# Editing an antibody Fv against a Paenibacillus AraC/XylS-type domain

The target is an HTH araC/xylS-type domain-containing protein from an unclassified Paenibacillus.

Target sequence: MIRKINDLIHKEYANPNLSLNWIADELDMSSIYLSRVYKQQTLAAIVDVINNVRMERAKEFLLNTDWPIVDIAVKSGYTSSSYFHRMFKKSFSVTPSDYRKMNLG

Starting Fv, with each chain numbered sequentially: VH: EVQLVQSGAEVKKPGSSVKVSCKASGYTFAIYFIHWVRQAPGQSLEWIGYIILLDGQTDYNQKFKNRATLTVDNPTNTAYMELSSLRSEDTAFYYCVNEYDGLQYWGQGTLVTVSS VL: DIQLTQSPSTLSASVGDRVTITCRASESASDDGKSDVTWFQQKPGKAPKLLMYATDKLASGVPSRFSGSGSGTEFTLTISSLQPDDFATYYCQQIDDDYLSFGQGTKVEVK

A model of the two together, with the target as the first chain:
Amino acid sequence: MIRKINDLIHKEYANPNLSLNWIADELDMSSIYLSRVYKQQTLAAIVDVINNVRMERAKEFLLNTDWPIVDIAVKSGYTSSSYFHRMFKKSFSVTPSDYRKMNLG
Amino acid sequence: EVQLVQSGAEVKKPGSSVKVSCKASGYTFAIYFIHWVRQAPGQSLEWIGYIILLDGQTDYNQKFKNRATLTVDNPTNTAYMELSSLRSEDTAFYYCVNEYDGLQYWGQGTLVTVSS
Amino acid sequence: DIQLTQSPSTLSASVGDRVTITCRASESASDDGKSDVTWFQQKPGKAPKLLMYATDKLASGVPSRFSGSGSGTEFTLTISSLQPDDFATYYCQQIDDDYLSFGQGTKVEVK
């Protein structure tokens, strides 16, 4: 079960509809049960895992492409560019733009 | 969808404290930021602070930093806002707001009336 | 801190009118064009209701006569043909470093 959830997250991270309920529907499971079992077995909340996968992909895009930051936000599964900037800064303590500058040199 | 249900109206005396609850239901993953906002009658909206439900991280509007305390009870998906040293100008509707990826879901509001 | 100024503060209009409300930020919050605005509709005695998010995206169940646009420091909400249900107060909001900033509101009332 955990492997199937993780596989969906890694496959669908760019889908802005990716959610606990979306995963539960895809696996024909109760979202309450899925959330509890996942946290019990992994010690992580599913929402944190989704955000972490998206943030790691965003770092890869920042270093390996010249895409505008707004396009990286979309490619990482976010509908709000401003939310993406805030989450990136919370995760890595720098803005996406500063991360790109600091690591391209 | 996320639903936020707040505790009922309160009447308080100056100098006392109030604790408003906000129970989230629907989707646990969509409840990342819980903001608290108030609106005095006939006035605009005023941000108090936020709490991140998953880890309890908070930040506050400087106006409220010494009087407001935001907490969570994760087993019940309930956020709390406590405001101390109440004054008459604290009379307002108090709202909790779930904020995630550009979307915002508002609680129904809690009227807090401060009168002697 | 970003201050949001809405114009006009009060607007008198008739059913069928095109209505435009402007929200102006005192400074841009963006280093990459990430500035967004959120719009709310509020009727007396009710909580604000999400109308638009990410500047130009309609919230679920919001009629297509509502549209949003703008960037940087200037944003607009447009109602293409005002309906009786649209007489309300409208607020803009921005999020700056997790702080919520609100405009002072625009009351749309019957002419």
């Amino acid at each position: 079960m955990i492997r199937k959830i993780n596989d969906l997250i890694h496959k669908e991270y760019a889908n802005p509809n990716l959610s606990l309920n979306w995963i539960a529907d895809e696996l024909d499971m109760s979202s309450i049960y899925l959330s509890r079992v996942y946290k019990q077995q992994t010690l992580a909340a599913i929402v944190d895992v989704i955000n972490n996968v998206r943030m790691e992909r965003a770092k890869e895009f920042l270093l390996n492409t010249d895409w505008p930051i707004v396009d990286i936000a979309v490619k990482s599964g976010y509908t709000s560019s401003s939310y993406f900037h805030r989450m990136f800064k919370k995760s890595f303590s720098v803005t996406p733009s500063d991360y790109r500058k600091m690591n391209l040199g | 969808e996320v639903q936020l249900v707040q505790s009922g109206a309160e009447v308080k005396k100056p100098g006392s404290s109030v604790k408003v609850s906000c129970k989230a239901s629907g989707y646990t993953f969509a409840i990342y930021f819980i903001h608290w906002v108030r609106q005095a009658p006939g006035q605009s909206l005023e941000w108090i602070g936020y709490i991140i439900l998953l880890d309890g991280q908070t930040d506050y509007n400087q106006k409220f930093k010494n009087r407001a305390t935001l907490t969570v009870d994760n087993p019940t998906n309930t956020a709390y806002m406590e405001l101390s040293s109440l004054r008459s100008e604290d009379t307002a509707f108090y709202y909790c707001v779930n904020e995630y990826d550009g979307l915002q879901y508002w609680g129904q509001g809690t009227l807090v009336t401060v009168s002697s | 801190d970003i201050q949001l100024t809405q114009s006009p503060s009060t607007l008198s209009a008739s059913v069928g009118d095109r209505v435009t409300i402007t929200c102006r930020a005192s400074e841009s919050a963006s280093d990459d064009g990430k500035s967004d605005v959120t719009w709310f509709q509020q009727k007396p005695g009710k909580a604000p209701k999400l109308l638009m998010y990410a500047t130009d995206k309609l919230a679920s169940g919001v009629p297509s006569r509502f549209s949003g646009s703008g960037s940087g420091t200037e944003f607009t909400l447009t109602i293409s043909s005002l309906q009786p249900d649209d007489f309300a107060t409208y607020y803009c909001q921005q999020i700056d470093d997790d702080y919520l900033s609100f405009g002072q509101g625009t009351k749309v009332e019957v002419k």

All structures and binding changes here are computed predictions, not experimental observations.

## Step 1: H:D101N

Changing D to N at position H:101 leaves the antibody a much weaker predicted binder. (H: and L: mark its heavy and light chains; target residues have no prefix.)

H:D101, in CDR-H3, lies against Y78, T79 and Y83, and hydrogen bonds to T79 and the backbone of T79 and S80. With asparagine, the complex cannot be modelled reliably. The amide removes the charge and replaces an acceptor oxygen with a donor, which probably suits this loop's backbone poorly. The starting sequence remains the working design.

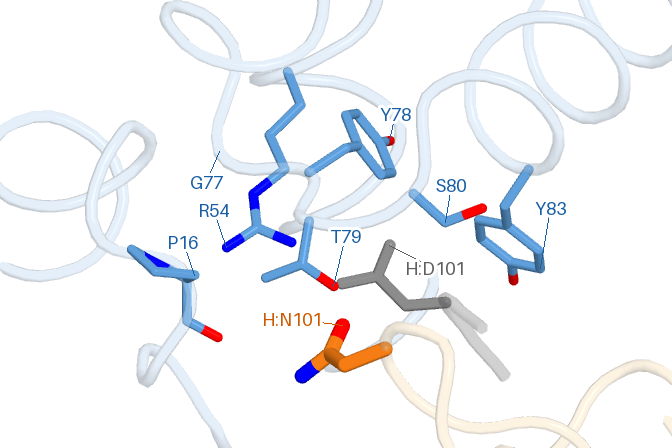
H:D101N laid onto the earlier pose near Y78, T79, S80 and Y83, with the old side chain gray, the new one orange and target residues blue. Dashes in these pictures mark polar contacts in a single prediction; only those that persist from model to model count as bonds in the text.

## Step 2: H:F29Y

With F to Y at position H:29 in place, the target is predicted to be engaged better than by the working design.

Neither ring makes steady contact with the target from this CDR-H1 position. Elsewhere, L:D36 gains a hydrogen bond to S82. The added hydroxyl may subtly change how the Fv sits, but local contacts do not explain the gain. H:Y29 joins the working design.

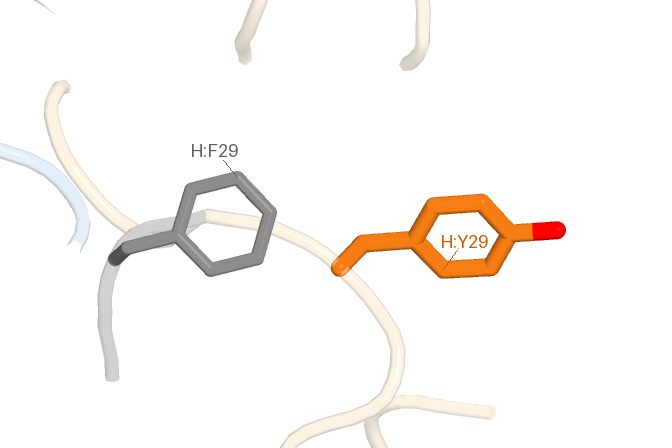
H:F29Y, with the old binder laid onto the new pose and no target residue close enough to draw.

## Step 3: H:L54Y and H:G102A

In the variant with L to Y at position H:54 and G to A at position H:102, predicted recognition is poorer than in the working design.

In CDR-H2, leucine only grazes D48, whereas tyrosine reaches A45, V47 and D48. In CDR-H3, alanine loses glycine's faint contact with S80 and Y83. H:Y29, H:Y32 and H:F33 gain contacts, but H:Y27 leaves L20, H:Y100 leaves Y83 and H:D101 leaves Y78. Loosening of CDR-H3 may outweigh the gains, although this pair cannot assign blame. The variant is dropped.

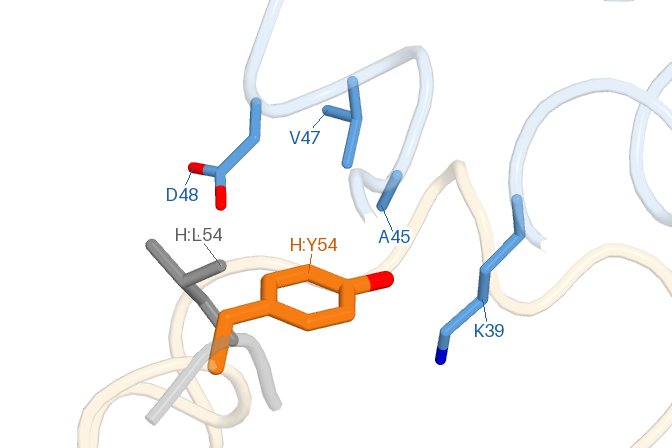
H:L54Y beside K39, A45, V47 and D48.

## Step 4: H:F33L and L:Y53D

As long as F to L at position H:33 and Y to D at position L:53 are both included, the binder is expected to fall far short of the working design.

H:F33 in CDR-H1 rests against Y83 and K90, and the framework residue L:Y53 against T79. The variant yields no dependable structure. Losing either aromatic surface could be responsible, and both rings are retained.

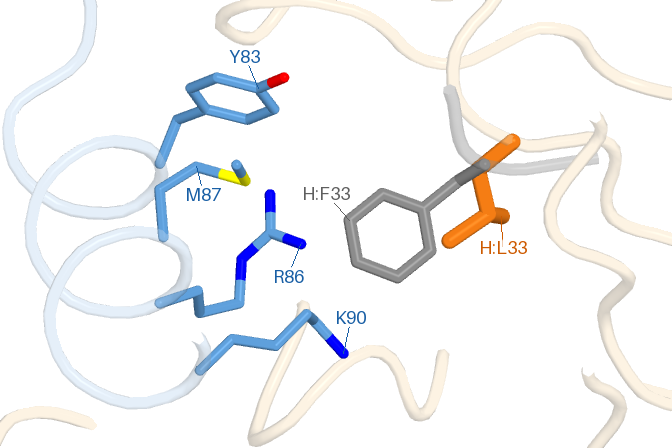
H:F33L near Y83, R86, M87 and K90.

## Step 5: H:D101N

D to N at position H:101, now alongside H:Y29, versus the working design: much weaker predicted binding.

Aspartate still bonds to T79 and the T79–S80 backbone here, and asparagine again leaves the binding mode unresolved. The same result in both backgrounds suggests that this site needs the carboxylate as well as the shape. H:D101 stays.

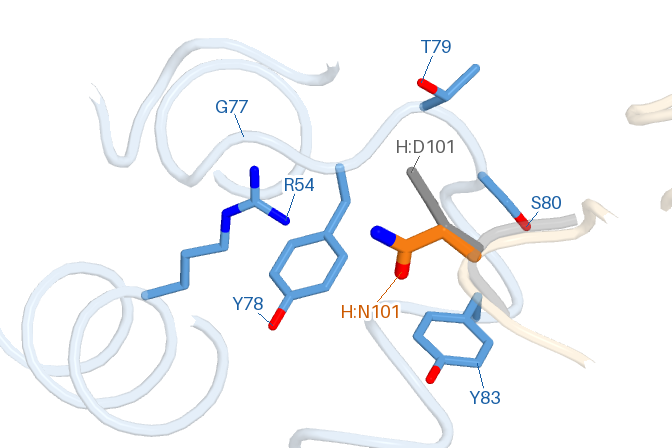
H:D101N laid onto the earlier pose near Y78, T79, S80 and Y83.

## Step 6: L:D32T and L:G33N

Changing D to T at position L:32 and G to N at position L:33 leaves the antibody about as good a predicted binder as the working design.

In CDR-L1, aspartate sits against H85, while threonine only brushes H85 and S97. Asparagine loses glycine's slight touch on H85, and H:Y27 leaves L20. These contacts appear to contribute little. With no clear gain, neither edit is kept.

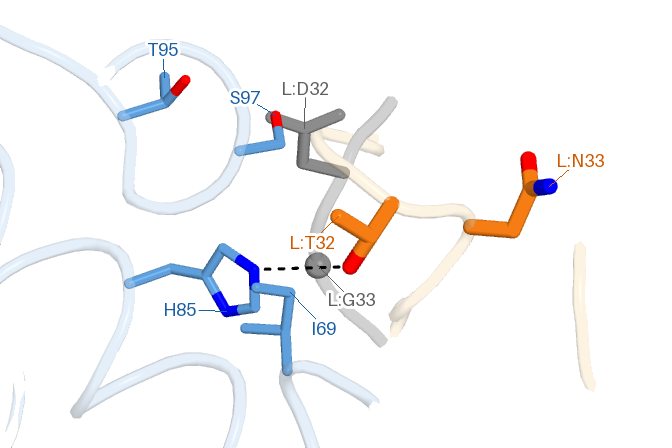
L:D32T and L:G33N near I69, H85, T95 and S97.

## Step 7: H:G102A

With G to A at position H:102 in place on its own, the target is predicted to be engaged far worse than by the working design.

Glycine hardly meets S80 and Y83, yet adding a methyl group prevents a reliable model of the complex. Glycine may provide clearance, or a backbone conformation that positions H:D101. This also makes alanine the likelier liability in step 3. Glycine stays.

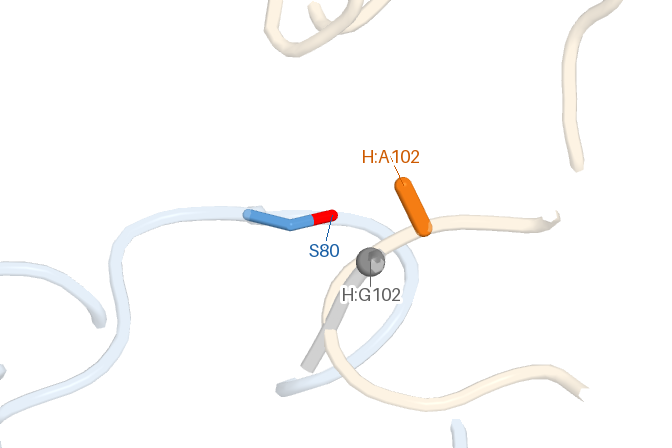
H:G102A beside S80.

## Step 8: H:Q57K

In the variant with Q to K at position H:57, predicted recognition is far poorer than in the working design.

This CDR-H2 glutamine just reaches K90. With lysine, no trustworthy placement emerges. Repulsion is a plausible cause, since K90 shares a positively charged helix face with R86 and K89. The edit is discarded.

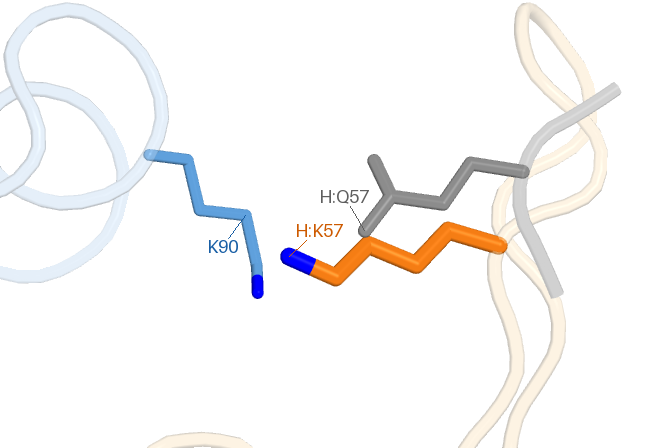
H:Q57K beside K90.

## Step 9: L:K34E and L:D96S

As long as K to E at position L:34 and D to S at position L:96 are both included, the binder is expected to underperform the working design by a wide margin.

L:K34 in CDR-L1 skims S82, and L:D96 in CDR-L3 has no lasting target contact. The variant's pose is uncertain, and such sparse contacts do not explain the loss. The charge changes might disturb the loops themselves. Neither is adopted.

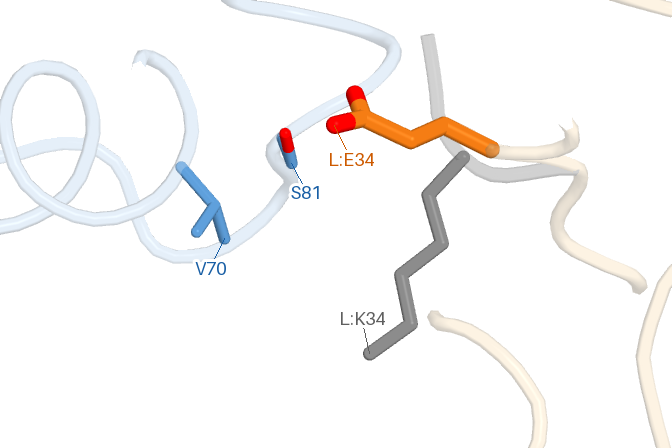
L:K34E laid onto the earlier pose near V70 and S81.

## Step 10: H:L54Y and L:D36E

L to Y at position H:54 with D to E at position L:36, versus the working design: much stronger predicted binding.

Tyrosine trades leucine's marginal contact with D48 for packing against the nonpolar A45 and V47. In CDR-L1, L:D36 hydrogen bonds to S82, while the longer glutamate lies against S80 and S82 and bonds to S80 and the backbone of S81 and S82. H:Y27 loses L20.

Backbone NH groups at the start of a helix are good partners for a carboxylate, and the extra methylene probably brings them within reach. Neither edit is tested alone, so the credit belongs to the pair. Both enter the working design.

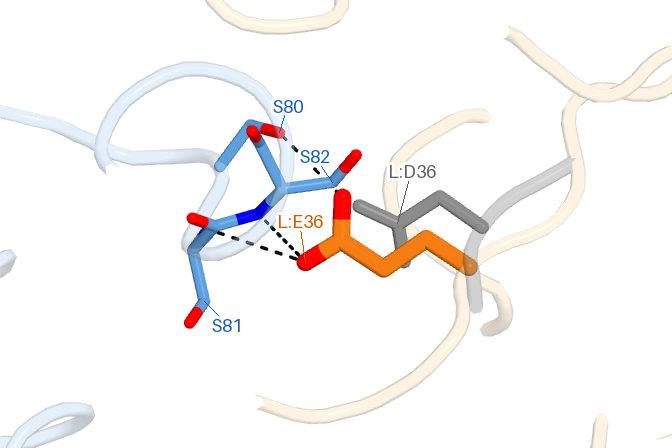
L:D36E beside S80, S81 and S82.

## Step 11: H:Y29S

Changing Y to S at position H:29 leaves the antibody roughly as good a predicted binder as the working design.

Tyrosine now rests against L20. Serine keeps that contact and adds a hydrogen bond to the L20 backbone, perhaps compensating for its smaller surface. A ring seems dispensable here, but H:Y29 remains.

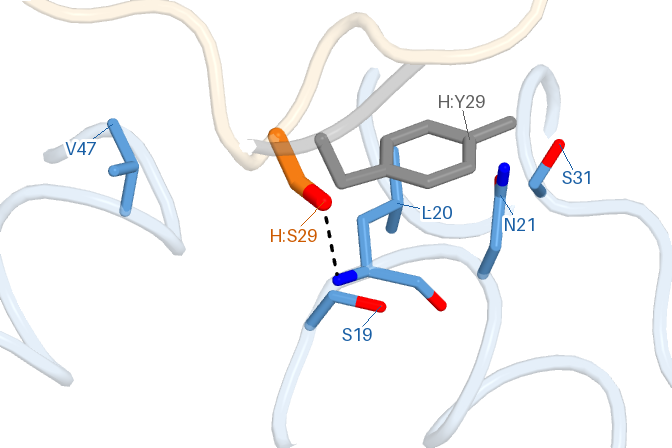
H:Y29S near S19, L20, N21, S31 and V47.

## Step 12: H:G102D and L:I95V

With G to D at position H:102 and I to V at position L:95 in place, the target is predicted to be engaged far worse than by the working design.

Aspartate meets T79 in place of glycine's light contact with S80 and Y83. In CDR-L3, valine keeps isoleucine's contact with R86. H:F33 gains M87, but H:E99, H:Y100 and H:D101 all lose Y83. Given step 7, a side chain at H:102 is the likelier cause, though valine may contribute. Both edits are set aside.

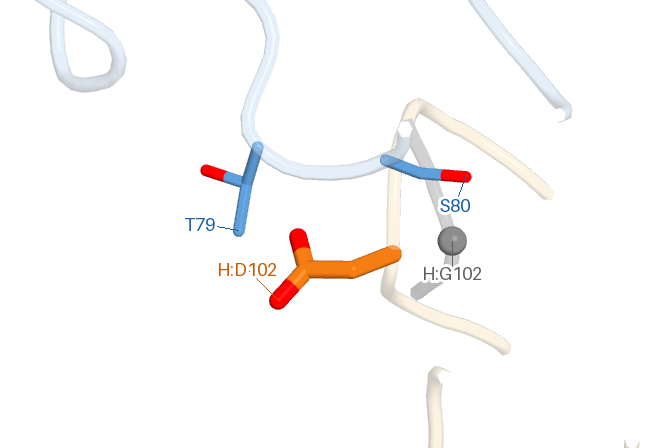
H:G102D beside T79 and S80.

## Step 13: H:Y29F and H:D101G

In the variant with Y to F at position H:29 and D to G at position H:101, predicted recognition is far poorer than in the working design.

Phenylalanine still touches L20. Glycine makes only a backbone hydrogen bond to T79, giving up aspartate's packing and side-chain bonds. H:F33 gains M87, while H:Y100 loses Y83, L:K34 loses V70 and L:E36 loses its packing with S82. The missing carboxylate probably dominates, as steps 1 and 5 suggest, but reversing step 2 may also cost something. The working design is unchanged.

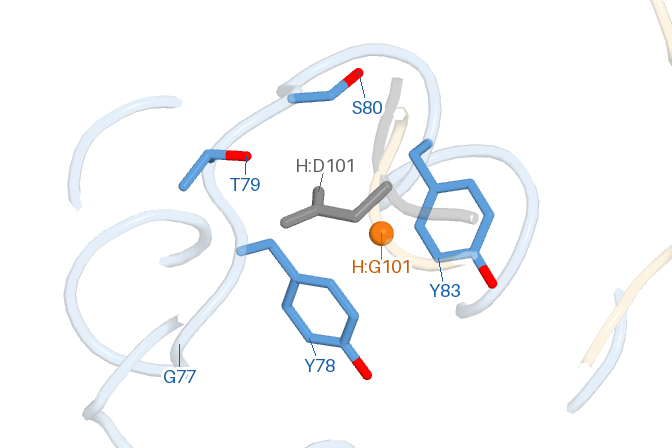
H:D101G near G77, Y78, T79, S80 and Y83.

## Step 14: H:Y32V and L:A54I

As long as Y to V at position H:32 and A to I at position L:54 are both included, the binder is expected to underperform the working design.

H:Y32 in CDR-H1 lies against M87, which the shorter valine does not steadily reach. In CDR-L2, isoleucine loses alanine's slight contact with T79, and L:Y53 and L:K57 also leave T79, perhaps displaced by its bulk. Either loss could matter, and neither edit is kept.

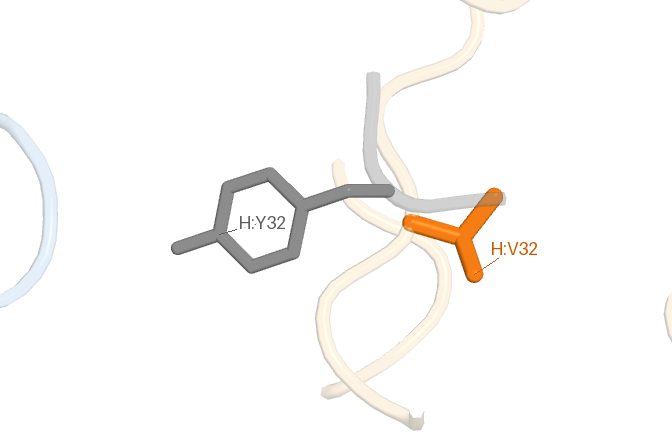
H:Y32V, with the old binder laid onto the new pose and no target residue close enough to draw.

## Step 15: H:Y54K and H:E99W

Y to K at position H:54 with E to W at position H:99, versus the working design: weaker predicted binding.

Lysine exchanges packing with A45 and V47 for a salt bridge to D48. In CDR-H3, tryptophan contacts S82, Y83 and R86 but forfeits glutamate's salt bridge to R86. H:F33 shifts from K90 to R86 and M87, H:Y50 moves its hydrogen bond from K90 to R86, and L:D32 leaves S97. The new contacts apparently do not repay those lost, and the pair is dropped.

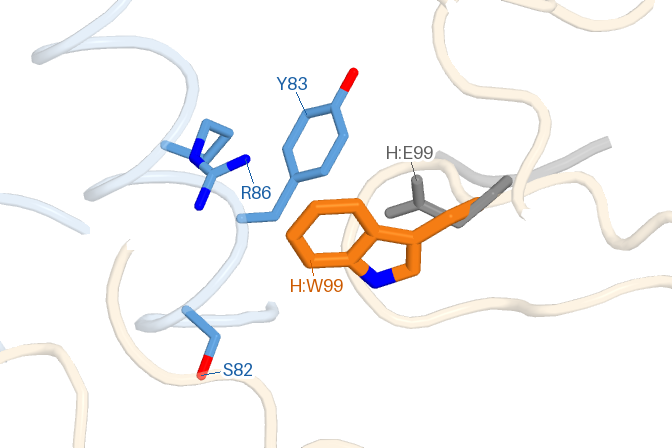
H:E99W beside S82, Y83 and R86.

## Step 16: H:Y100V

Changing Y to V at position H:100 leaves the antibody a much weaker predicted binder.

Tyrosine spans V47 and Y83, whereas valine holds no steady target contact. The Fv shifts on the target, and L:K34 loses V70. Valine is hydrophobic but probably too short to link these helices. H:Y100 stays.

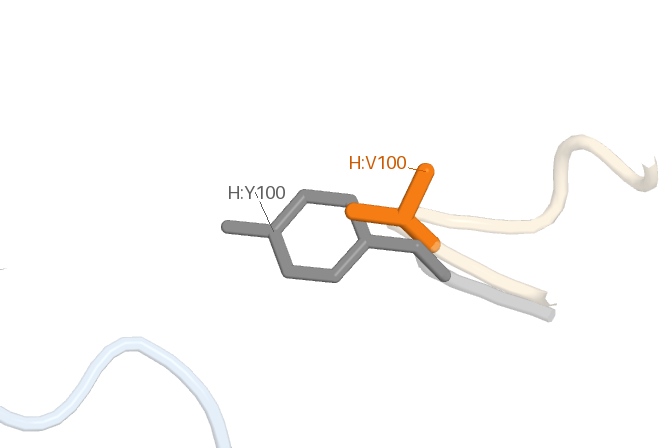
H:Y100V, with the old binder laid onto the new pose and no target residue close enough to draw.

## Step 17: H:I31Y and H:Y100R

With I to Y at position H:31 and Y to R at position H:100 in place, the target is predicted to be engaged far worse than by the working design.

H:I31 in CDR-H1 only grazes V47, while H:Y100 covers V47 and Y83. The variant has no dependable pose. Arginine has length but probably substitutes poorly for a ring on this surface, and the bulkier H:Y31 may add to the problem. Neither is carried forward.

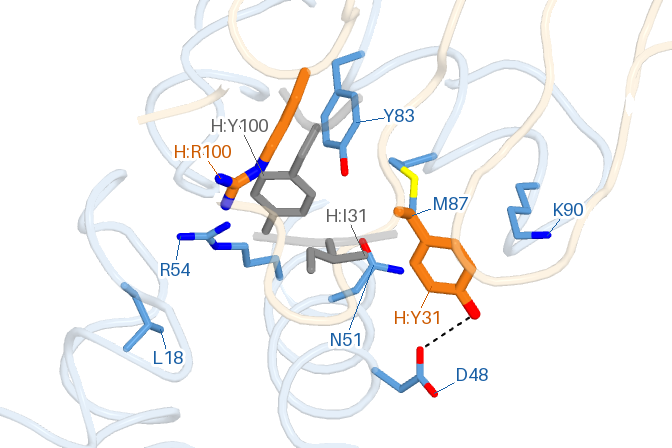
H:Y100R and H:I31Y near D48, N51, R54, Y83 and M87.

## What this target wants

The best design is that of step 10, carrying H:Y29, H:Y54 and L:E36. It has a confidently modelled interface and is predicted to bind far better than the starting Fv.

Final Fv: VH: EVQLVQSGAEVKKPGSSVKVSCKASGYTYAIYFIHWVRQAPGQSLEWIGYIILYDGQTDYNQKFKNRATLTVDNPTNTAYMELSSLRSEDTAFYYCVNEYDGLQYWGQGTLVTVSS VL: DIQLTQSPSTLSASVGDRVTITCRASESASDDGKSEVTWFQQKPGKAPKLLMYATDKLASGVPSRFSGSGSGTEFTLTISSLQPDDFATYYCQQIDDDYLSFGQGTKVEVK

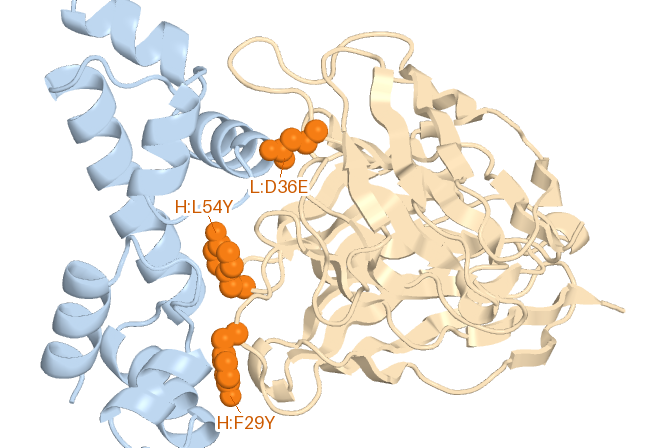
The final complex, with the target pale blue, the binder pale orange and side chains that differ from the start as orange spheres.

The predictions favor a CDR-H3 with tyrosine at H:100 across V47 and Y83, aspartate at H:101 bonded to the T79–S80 loop, and glycine at H:102. Single edits at each position bring large predicted losses. They also favor the pairing of tyrosine at H:54, against A45 and V47, with glutamate at L:36, reaching S80 through S82.

In the favored model, H:E99, L:D97 and L:D98 supply acidic partners for R86, K89 and K90. The rings of H:Y32, H:F33 and L:Y53 cover M87, Y83 with K90, and T79 respectively, although evidence for their importance comes only from paired edits. There is more freedom at L:32, L:33 and H:29, where serine performs about as well as tyrosine.

The predictions argue against removing the carboxylate at H:101, adding a side chain at H:102, shrinking the ring at H:100, or placing a positive charge beside K90.